# Reshaping a minibinder for a phage tail fiber protein

The target is a tail fiber protein from Pseudotevenvirus, or possibly one domain of it: MNKTAFIKTEETKVVRRALIPGDSVYINHSRSRGLKESFTVQSVAKDTQSGVPITVYVFASDTRTKTASTIIAKVGSGDAHMLISDSVYSVSIHSIDSRDVSAKDTAVVCDGDNVLSFALNTREKVERPVAIGDILKTERRTYQVEYIAKDGSLLCRMYSRKDKDAYQGMIVIDGVDRSLMSSLYTKVTFK

The starting design is a 65-residue minibinder: MRKITEKELKEYLKQYGIEVRRRGRLYRIFFFEPLPKKTENEVFEYIMRFSRQNKVTVLLHFLNQ

Computed backbone of the complex, before any changes:
């Protein structure tokens, strides 16, 4: 039926998402004396505590070599504990940052004094509708969008990259030719 | 609704002096005169609908340059 072409551009936006296992974060916790320490998210699990839903985060230290240091944070109860040599220590988590020192890549989402989740800011390529003038490239050809039909099909100027950008006419791109679509350097989808 | 036939495409485009040549599933469409922008867009819509409905490749050539 009618579909719209979308292009993933080189522009990026900050996308906030929950932490997942394998994420690398810096944590400023009460036992680090104000210094950020590097951790990896080991696990994230849903649980309950006294009938209240919580999320349990396990952070493994990347740097403590003498004994494993593990922070267990129960979001929804406010509890955080550090495990050192099988001893449990209560800690306060002050912030969670990405490993990038810009300090804006990780945020704690709170409701008043309650921690609701730990989140990581990431950069993702912006996906937007294809616009007139957009450039699509393959190894052999450049296509420049000249017209967008009411049904979402694209009419593109076609240039040969192998023949000094010689203009070859206009071609319709409607997403049906899978070989053409897979050959595009920039991802275009009809949805 | 109804599929645009090759005959209908040729008749429609003839009013603008536009020629259609087919080789297999490739249609080459030749424009010899510039068209007003509004008319050009209407012509483009018609050609692109034909291409989609018939699952054929169209290639437009502008010979007025």
């Amino acid at each position: 039926m009618n579909k719209t072409a979308f292009i993933k551009t080189e522009e990026t936006k900050v996308v906030r998402r929950a932490l997942i296992p394998g994420d690398s974060v810096y944590i400023n916790h009460s036992r680090s004396r104000g210094l950020k320490e590097s951790f990896t998210v080991q696990s994230v699990a849903k649980d309950t505590q006294s009938g209240v839903p919580i999320t349990v985060y396990v952070f493994a230290s990347d740097t403590r070599t003498k004994t494993a240091s593990t922070i267990i944070a129960k979001v929804g109860s406010g509890d955080a504990h550090m495990l050192i040599s099988d001893s449990v220590y209560s800690v306060s988590i002050h912030s969670i940052d990405s490993r990038d020192v810009s300090a804006k890549d990780t945020a704690v989402v709170c409701d008043g004094d309650n921690v609701l989740s730990f989140a990581l800011n990431t950069r993702e390529k912006v996906e937007r509708p294809v616009a007139i003038g957009d450039i699509l490239k393959t190894e052999r050809r450049t296509y420049q969008v000249e017209y967008i039909a009411k049904d979402g099909s694209l009419l593109c100027r076609m240039y040969s990259r192998k023949d000094k950008d010689a203009y070859q006419g206009m071609i319709v791109i409607d997403g049906v030719d899978r070989s053409l679509m897979s050959s595009l350097y920039t991802k275009v989808t009809f949805k | 609704m109804r599929k645009i036939t090759e005959k209908e495409l040729k008749e429609y485009l003839k009013q603008y002096g536009i020629e259609v040549r087919r080789r297999g599933r490739l249609y080459r469409i030749f424009f010899f005169e510039p068209l007003p922008k509004k008319t050009e867009n209407e012509v483009f819509e018609y050609i692109m609908r034909f291409s989609r409905q018939n699952k054929v490749t169209v290639l437009l050539h502008f010979l007025n340059q």

The site lies mostly on the target's strands, around Y147, L155, M170 and V172, with K150 and D151 in a loop. The binder meets it with its second helix, its third strand and the loop that follows.

Every complex here is a model, and every binding outcome is a prediction drawn from those models, not a measurement. Each round makes one replacement in the parent, the best design so far.

## Round 1: L60A

L60, in the binder's third strand, rests against target L155 and shares a backbone hydrogen bond with target M170. With alanine here, is predicted binding tighter, looser or the same?

Looser. The backbone bond survives but the L155 contact goes, suggesting that leucine's nonpolar bulk matters. The starting design remains the parent.

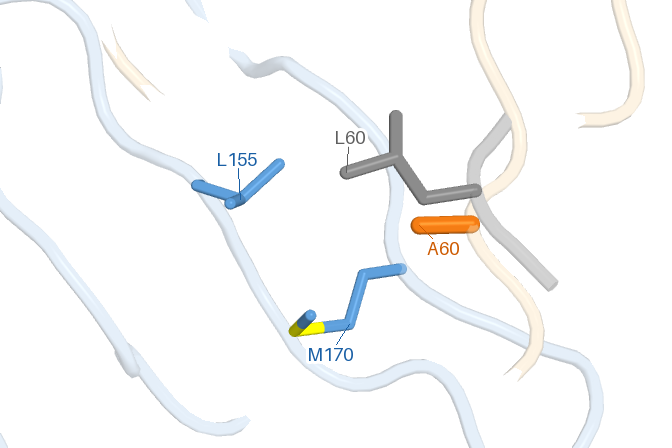
L60A beside target L155 and M170, with the old side chain gray, the new one orange and target residues blue. These views use one predicted model apiece and draw its polar contacts as dashes; the text goes by what most predictions agree on, which may be fewer bonds.

## Round 2: E45K

E45, in the binder's second helix, lies against target Y147, A149 and K150, hydrogen bonding to Y147 and the K150 backbone. Does a lysine variant retain, exceed or fall short of the parent's predicted binding?

It falls far short, and the model cannot place it reliably. Lysine reverses the charge and cannot accept hydrogen bonds as glutamate does, either of which could be responsible.

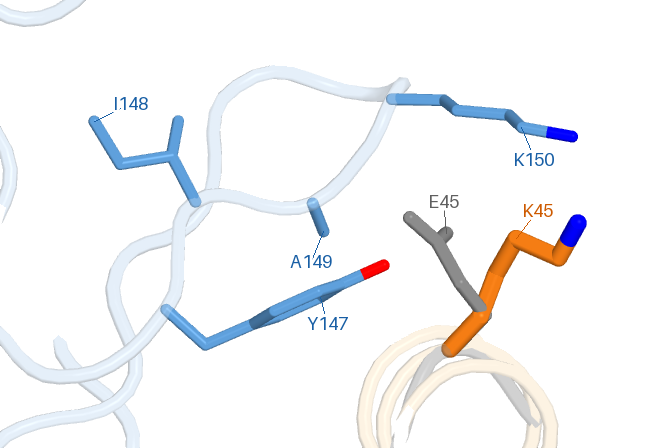
E45K laid onto the parent's pose, near target Y147, I148, A149 and K150.

## Round 3: F44G

The binder's neighboring F44 presses its ring against target Y147 and L155. Does glycine here disrupt the modeled association?

Yes, severely, and no trustworthy arrangement emerges. Removing the ring probably leaves a hydrophobic gap, and glycine may also destabilize the helix.

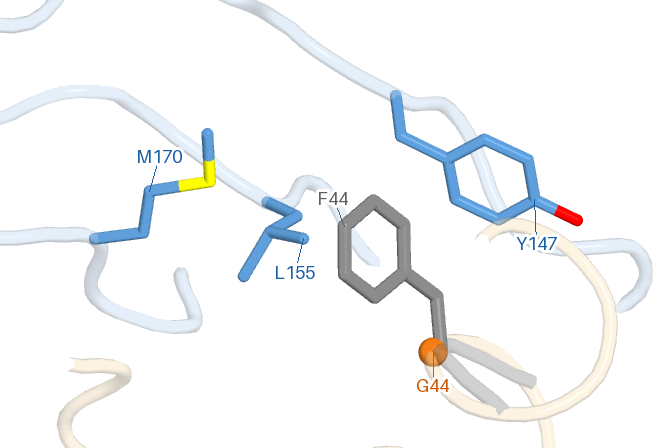
F44G laid onto the parent's pose, near target Y147, L155 and M170.

## Round 4: F44E

Glutamate now replaces the same binder ring beside target Y147 and L155. Is binding expected to tighten, loosen or hold?

It loosens greatly, again without a dependable pose. Taken with glycine, this suggests the position needs hydrophobic bulk, which a charged side chain cannot supply.

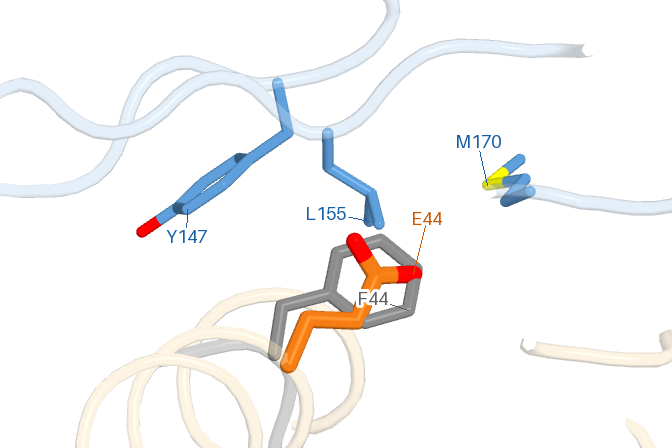
F44E superimposed on the parent's pose, with target Y147, L155 and M170.

## Round 5: E45D

Aspartate keeps the charge of binder E45 but shortens the side chain that reaches target Y147, A149 and K150. Does predicted binding match, exceed or fall short of the parent's?

It falls short. D45 still touches and hydrogen bonds to Y147, but loses A149 and K150, including the bond to the backbone. Reach appears to matter alongside charge.

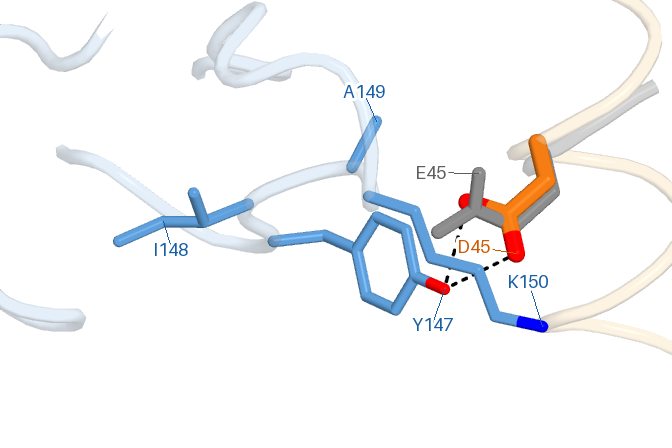
E45D beside target Y147, I148, A149 and K150.

## Round 6: L59N

L59, in the binder's third strand, leans on target I171. Does asparagine disrupt the predicted association?

No, it is about unchanged. N59 hydrogen bonds to the backbone of target Q168 and M170, perhaps offsetting the lost I171 contact. The parent keeps leucine.

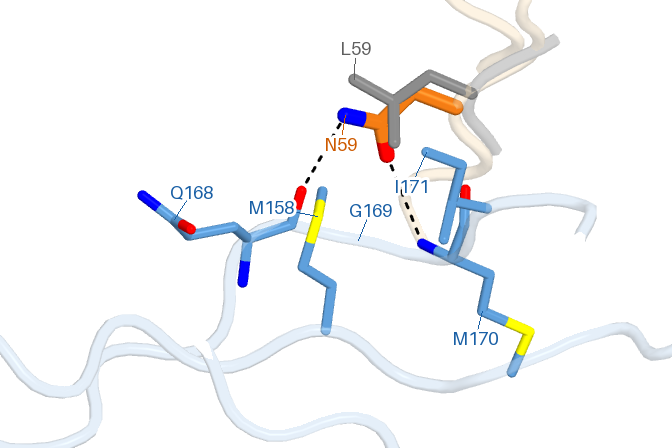
L59N among target M158, Q168, G169, M170 and I171.

## Round 7: L60H

Histidine replaces binder L60, which touches target L155 and pairs with the M170 backbone. Is the computed binding tighter, looser or the same?

Much looser. H60 keeps those interactions, and also touches M170 and adds a hydrogen bond to its backbone, so the contacts do not explain the loss. Burying a polar ring on a nonpolar patch may be costly.

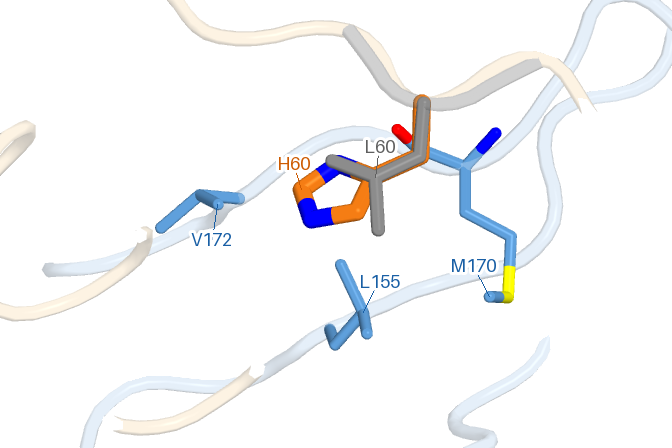
L60H beside target L155, M170 and V172.

## Round 8: E45L

Nonpolar leucine replaces binder E45, the hydrogen bond partner of target Y147 and the K150 backbone. How does the variant measure up to the parent's predicted binding?

It falls far short, with no reliable placement on the target. Leucine's side chain cannot hydrogen bond, and hydrophobic bulk seems to be no substitute.

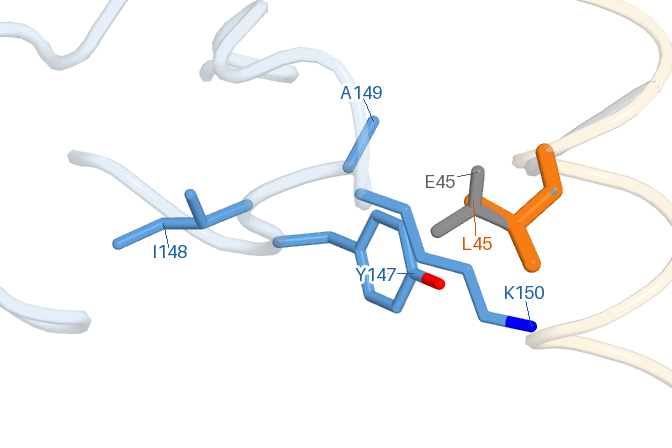
E45L laid onto the parent's pose, near target Y147, I148, A149 and K150.

## Round 9: M48W

M48, in the binder's second helix, nestles among target Y147, A149, S153, L154, L155 and V172. Does tryptophan disrupt the modeled association?

Yes, badly, and the model finds no convincing complex. A large, rigid ring probably cannot fit the space that flexible methionine fills.

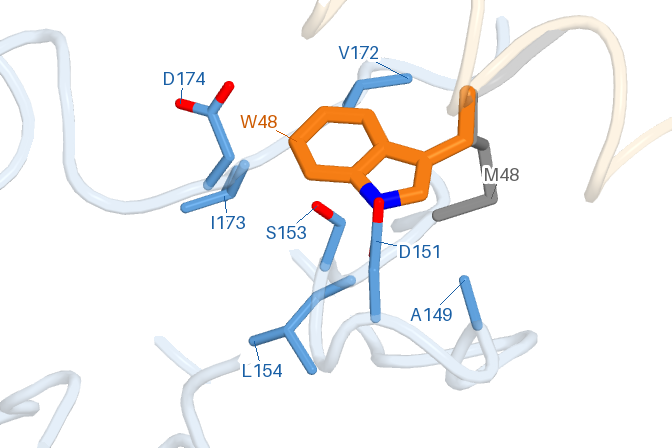
M48W laid onto the parent's pose, with target residues including A149, S153, L154 and V172.

## Round 10: N41Y

Binder N41, earlier in that helix, touches target Y147. Does tyrosine make predicted binding tighter, looser or the same?

About the same. Y41 still meets Y147, and binder S51 gains contact with target V172, but the ring apparently adds little. The starting design is still the parent.

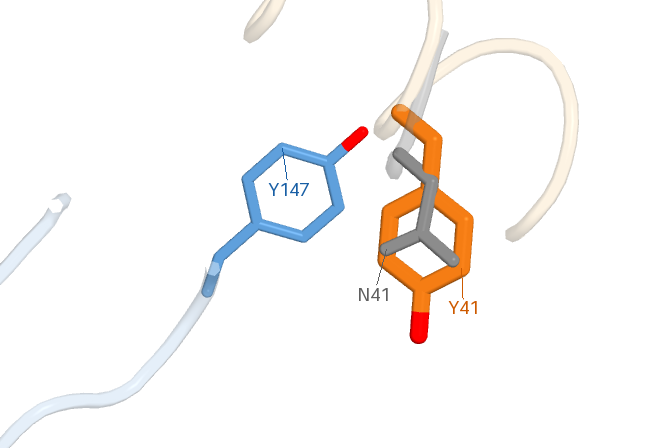
N41Y beside target Y147.

## Round 11: F62H

F62, in the loop after the binder's third strand, sits against target M170. Does a histidine variant retain, exceed or fall short of the parent's predicted binding?

It far exceeds it, and F62H is carried forward. H62 only grazes target Y167 and M170, so its own contacts do not explain the gain. Binder F44 and L60 now both reach M170, however, suggesting that the smaller ring lets these hydrophobic residues settle together.

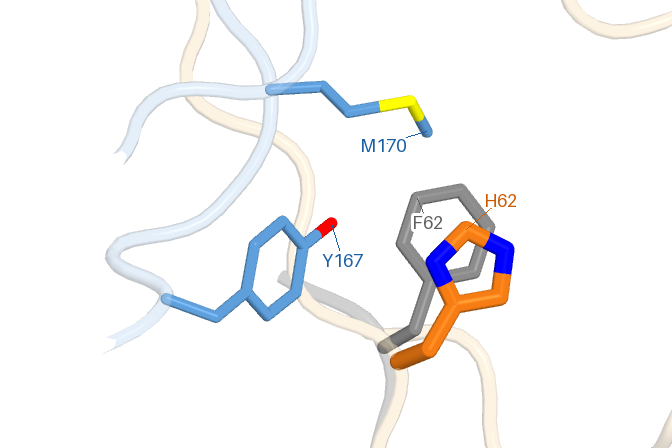
F62H beside target Y167 and M170.

## Round 12: L63P

Next along the binder's loop, L63 has no lasting contact with the target. Does proline disrupt the predicted association?

No, it promotes it, and L63P joins F62H in the parent. The P63 backbone hydrogen bonds to target R157. Binder H62 now hydrogen bonds to R157 too, makes a backbone hydrogen bond with target Y167 and rests on M170. Meanwhile, binder V58 and L60 lose their side-chain contacts with target V172 and M170, respectively. Proline restricts backbone motion, so it may hold the loop in a shape that suits the new bonds.

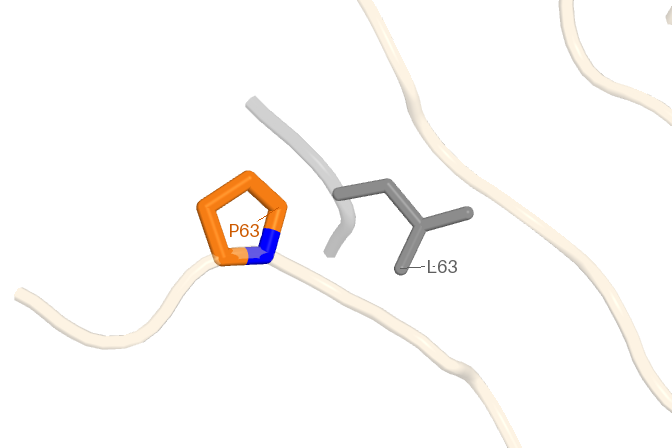
L63P with the old binder laid onto the new pose, and no target residue close enough to draw.

## Round 13: E45T

In the new parent, binder E45 still spans target Y147, A149 and K150. With threonine, is predicted binding tighter, looser or the same?

Much looser. T45 keeps only the Y147 hydrogen bond, although binder L60 regains its contact with target M170. Threonine probably lacks the reach for K150, and its branched side chain is also less suited to a helix.

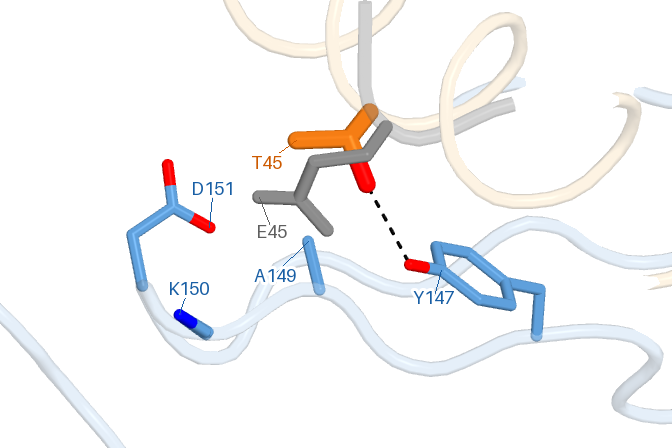
E45T beside target Y147, A149, K150 and D151.

## Round 14: R52K

R52, in the binder's second helix, lies against target D151 and forms a salt bridge with it. Does lysine match, beat or trail the parent in predicted binding?

It roughly matches it. K52 loses the snug contact but keeps the salt bridge, suggesting that either positive side chain serves. The parent keeps arginine.

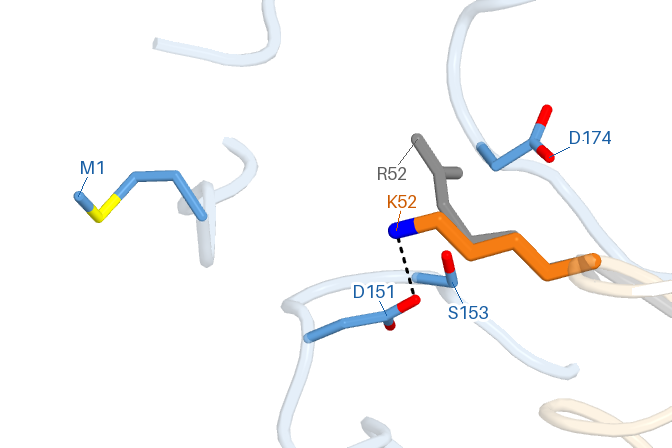
R52K near target M1, D151, S153 and D174.

## Round 15: E45L

Leucine again replaces binder E45, with its hydrogen bonds to target Y147 and K150, this time alongside H62 and P63. Is the modeled association disrupted?

Yes, severely. L45 only brushes target Y147 and A149, while binder F44 loses Y147 and binder L59 loses target G169. Binder S51 and V58 gain contacts with target V172, and binder E40 no longer sits near the like charge of target E146, yet these changes do not compensate. The interface seems to shift without glutamate anchoring it.

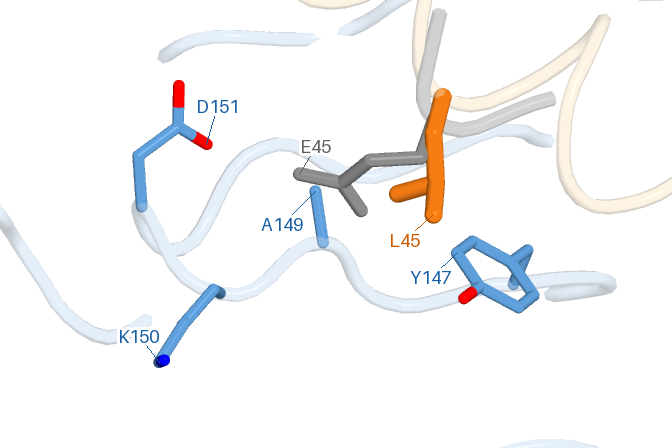
E45L beside target Y147, A149, K150 and D151.

## Round 16: N64Y

The binder's loop residue N64 hydrogen bonds to target Y159 and touches both Y159 and Y167. Is binding with tyrosine expected to be tighter, looser or the same?

About the same. Y64 trades those contacts for a backbone hydrogen bond to target R157, possibly an even exchange. The parent keeps asparagine.

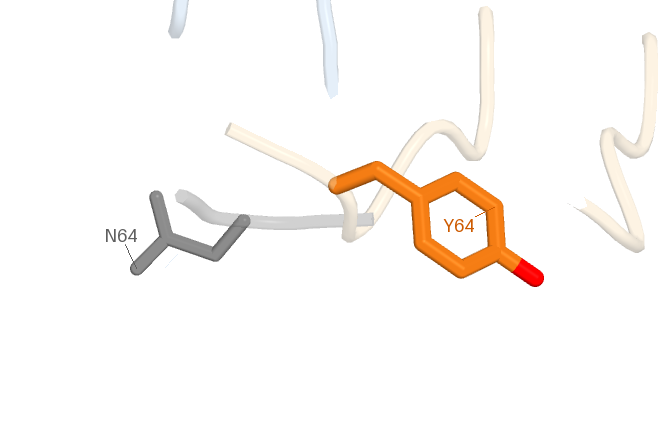
N64Y with the old binder laid onto the new pose, and no target residue near enough to draw.

## Round 17: M48A

Alanine trims binder M48, which fills the space lined by target Y147, A149, S153, L154, L155 and V172. Does the variant retain, exceed or fall short of the parent's predicted binding?

It falls short, so methionine stays. A48 only skims the surface, and binder L59 and L60 lose target G169 and L155, respectively. Binder R52 gains hydrogen bonds to target S153 and the D151 backbone, and L60 reaches target M170, but the underfilled pocket probably outweighs these gains.

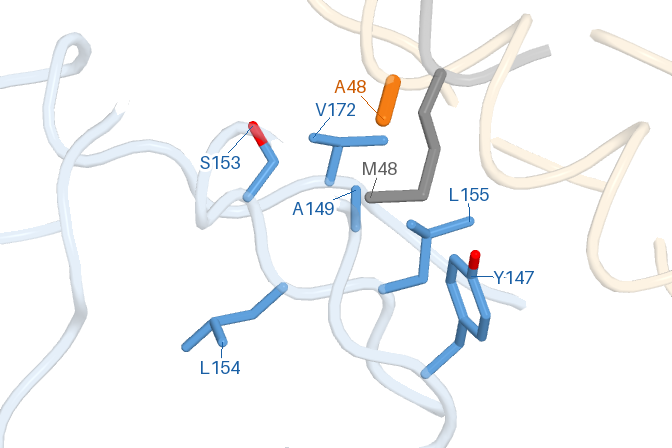
M48A among target Y147, A149, S153, L154, L155 and V172.

## The resulting design

The best design carries F62H and L63P. Its interface is modeled with confidence, and it is predicted to bind far better than the starting design.

Its sequence is: MRKITEKELKEYLKQYGIEVRRRGRLYRIFFFEPLPKKTENEVFEYIMRFSRQNKVTVLLHHPNQ

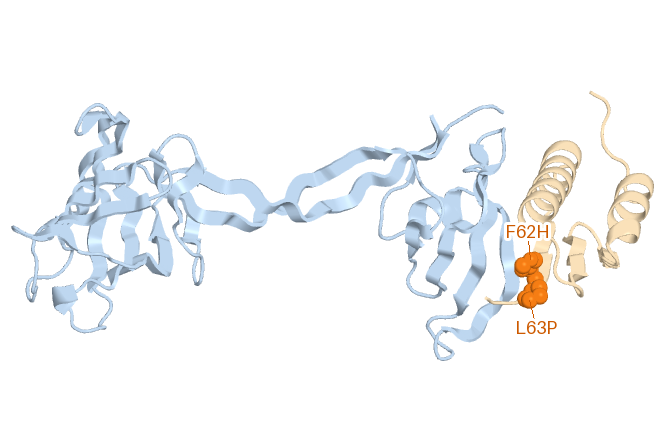
The whole final complex, with the target pale blue, the binder pale orange and the F62H and L63P side chains as orange spheres.

## What this target wants from a binder

The predictions favor a hydrophobic center around target Y147 and L155, supplied by phenylalanine at binder position 44, methionine at 48 and leucine at 60, whose backbone also pairs with target M170. Beside it, they favor glutamate at 45, long enough to hydrogen bond to both target Y147 and the K150 backbone. In the binder's loop, they prefer histidine at 62 followed by proline at 63, a pair that engages target R157, Y167 and M170.

Binder positions 41, 52, 59 and 64 look more forgiving, though each is tested with only one alternative, and the one at 52 preserves the positive charge facing target D151.

The predictions argue against shortening, neutralizing or reversing the charge of binder E45, trading F44 for glycine or an acid, making M48 much larger or smaller, and giving position 60 a tiny or polar side chain.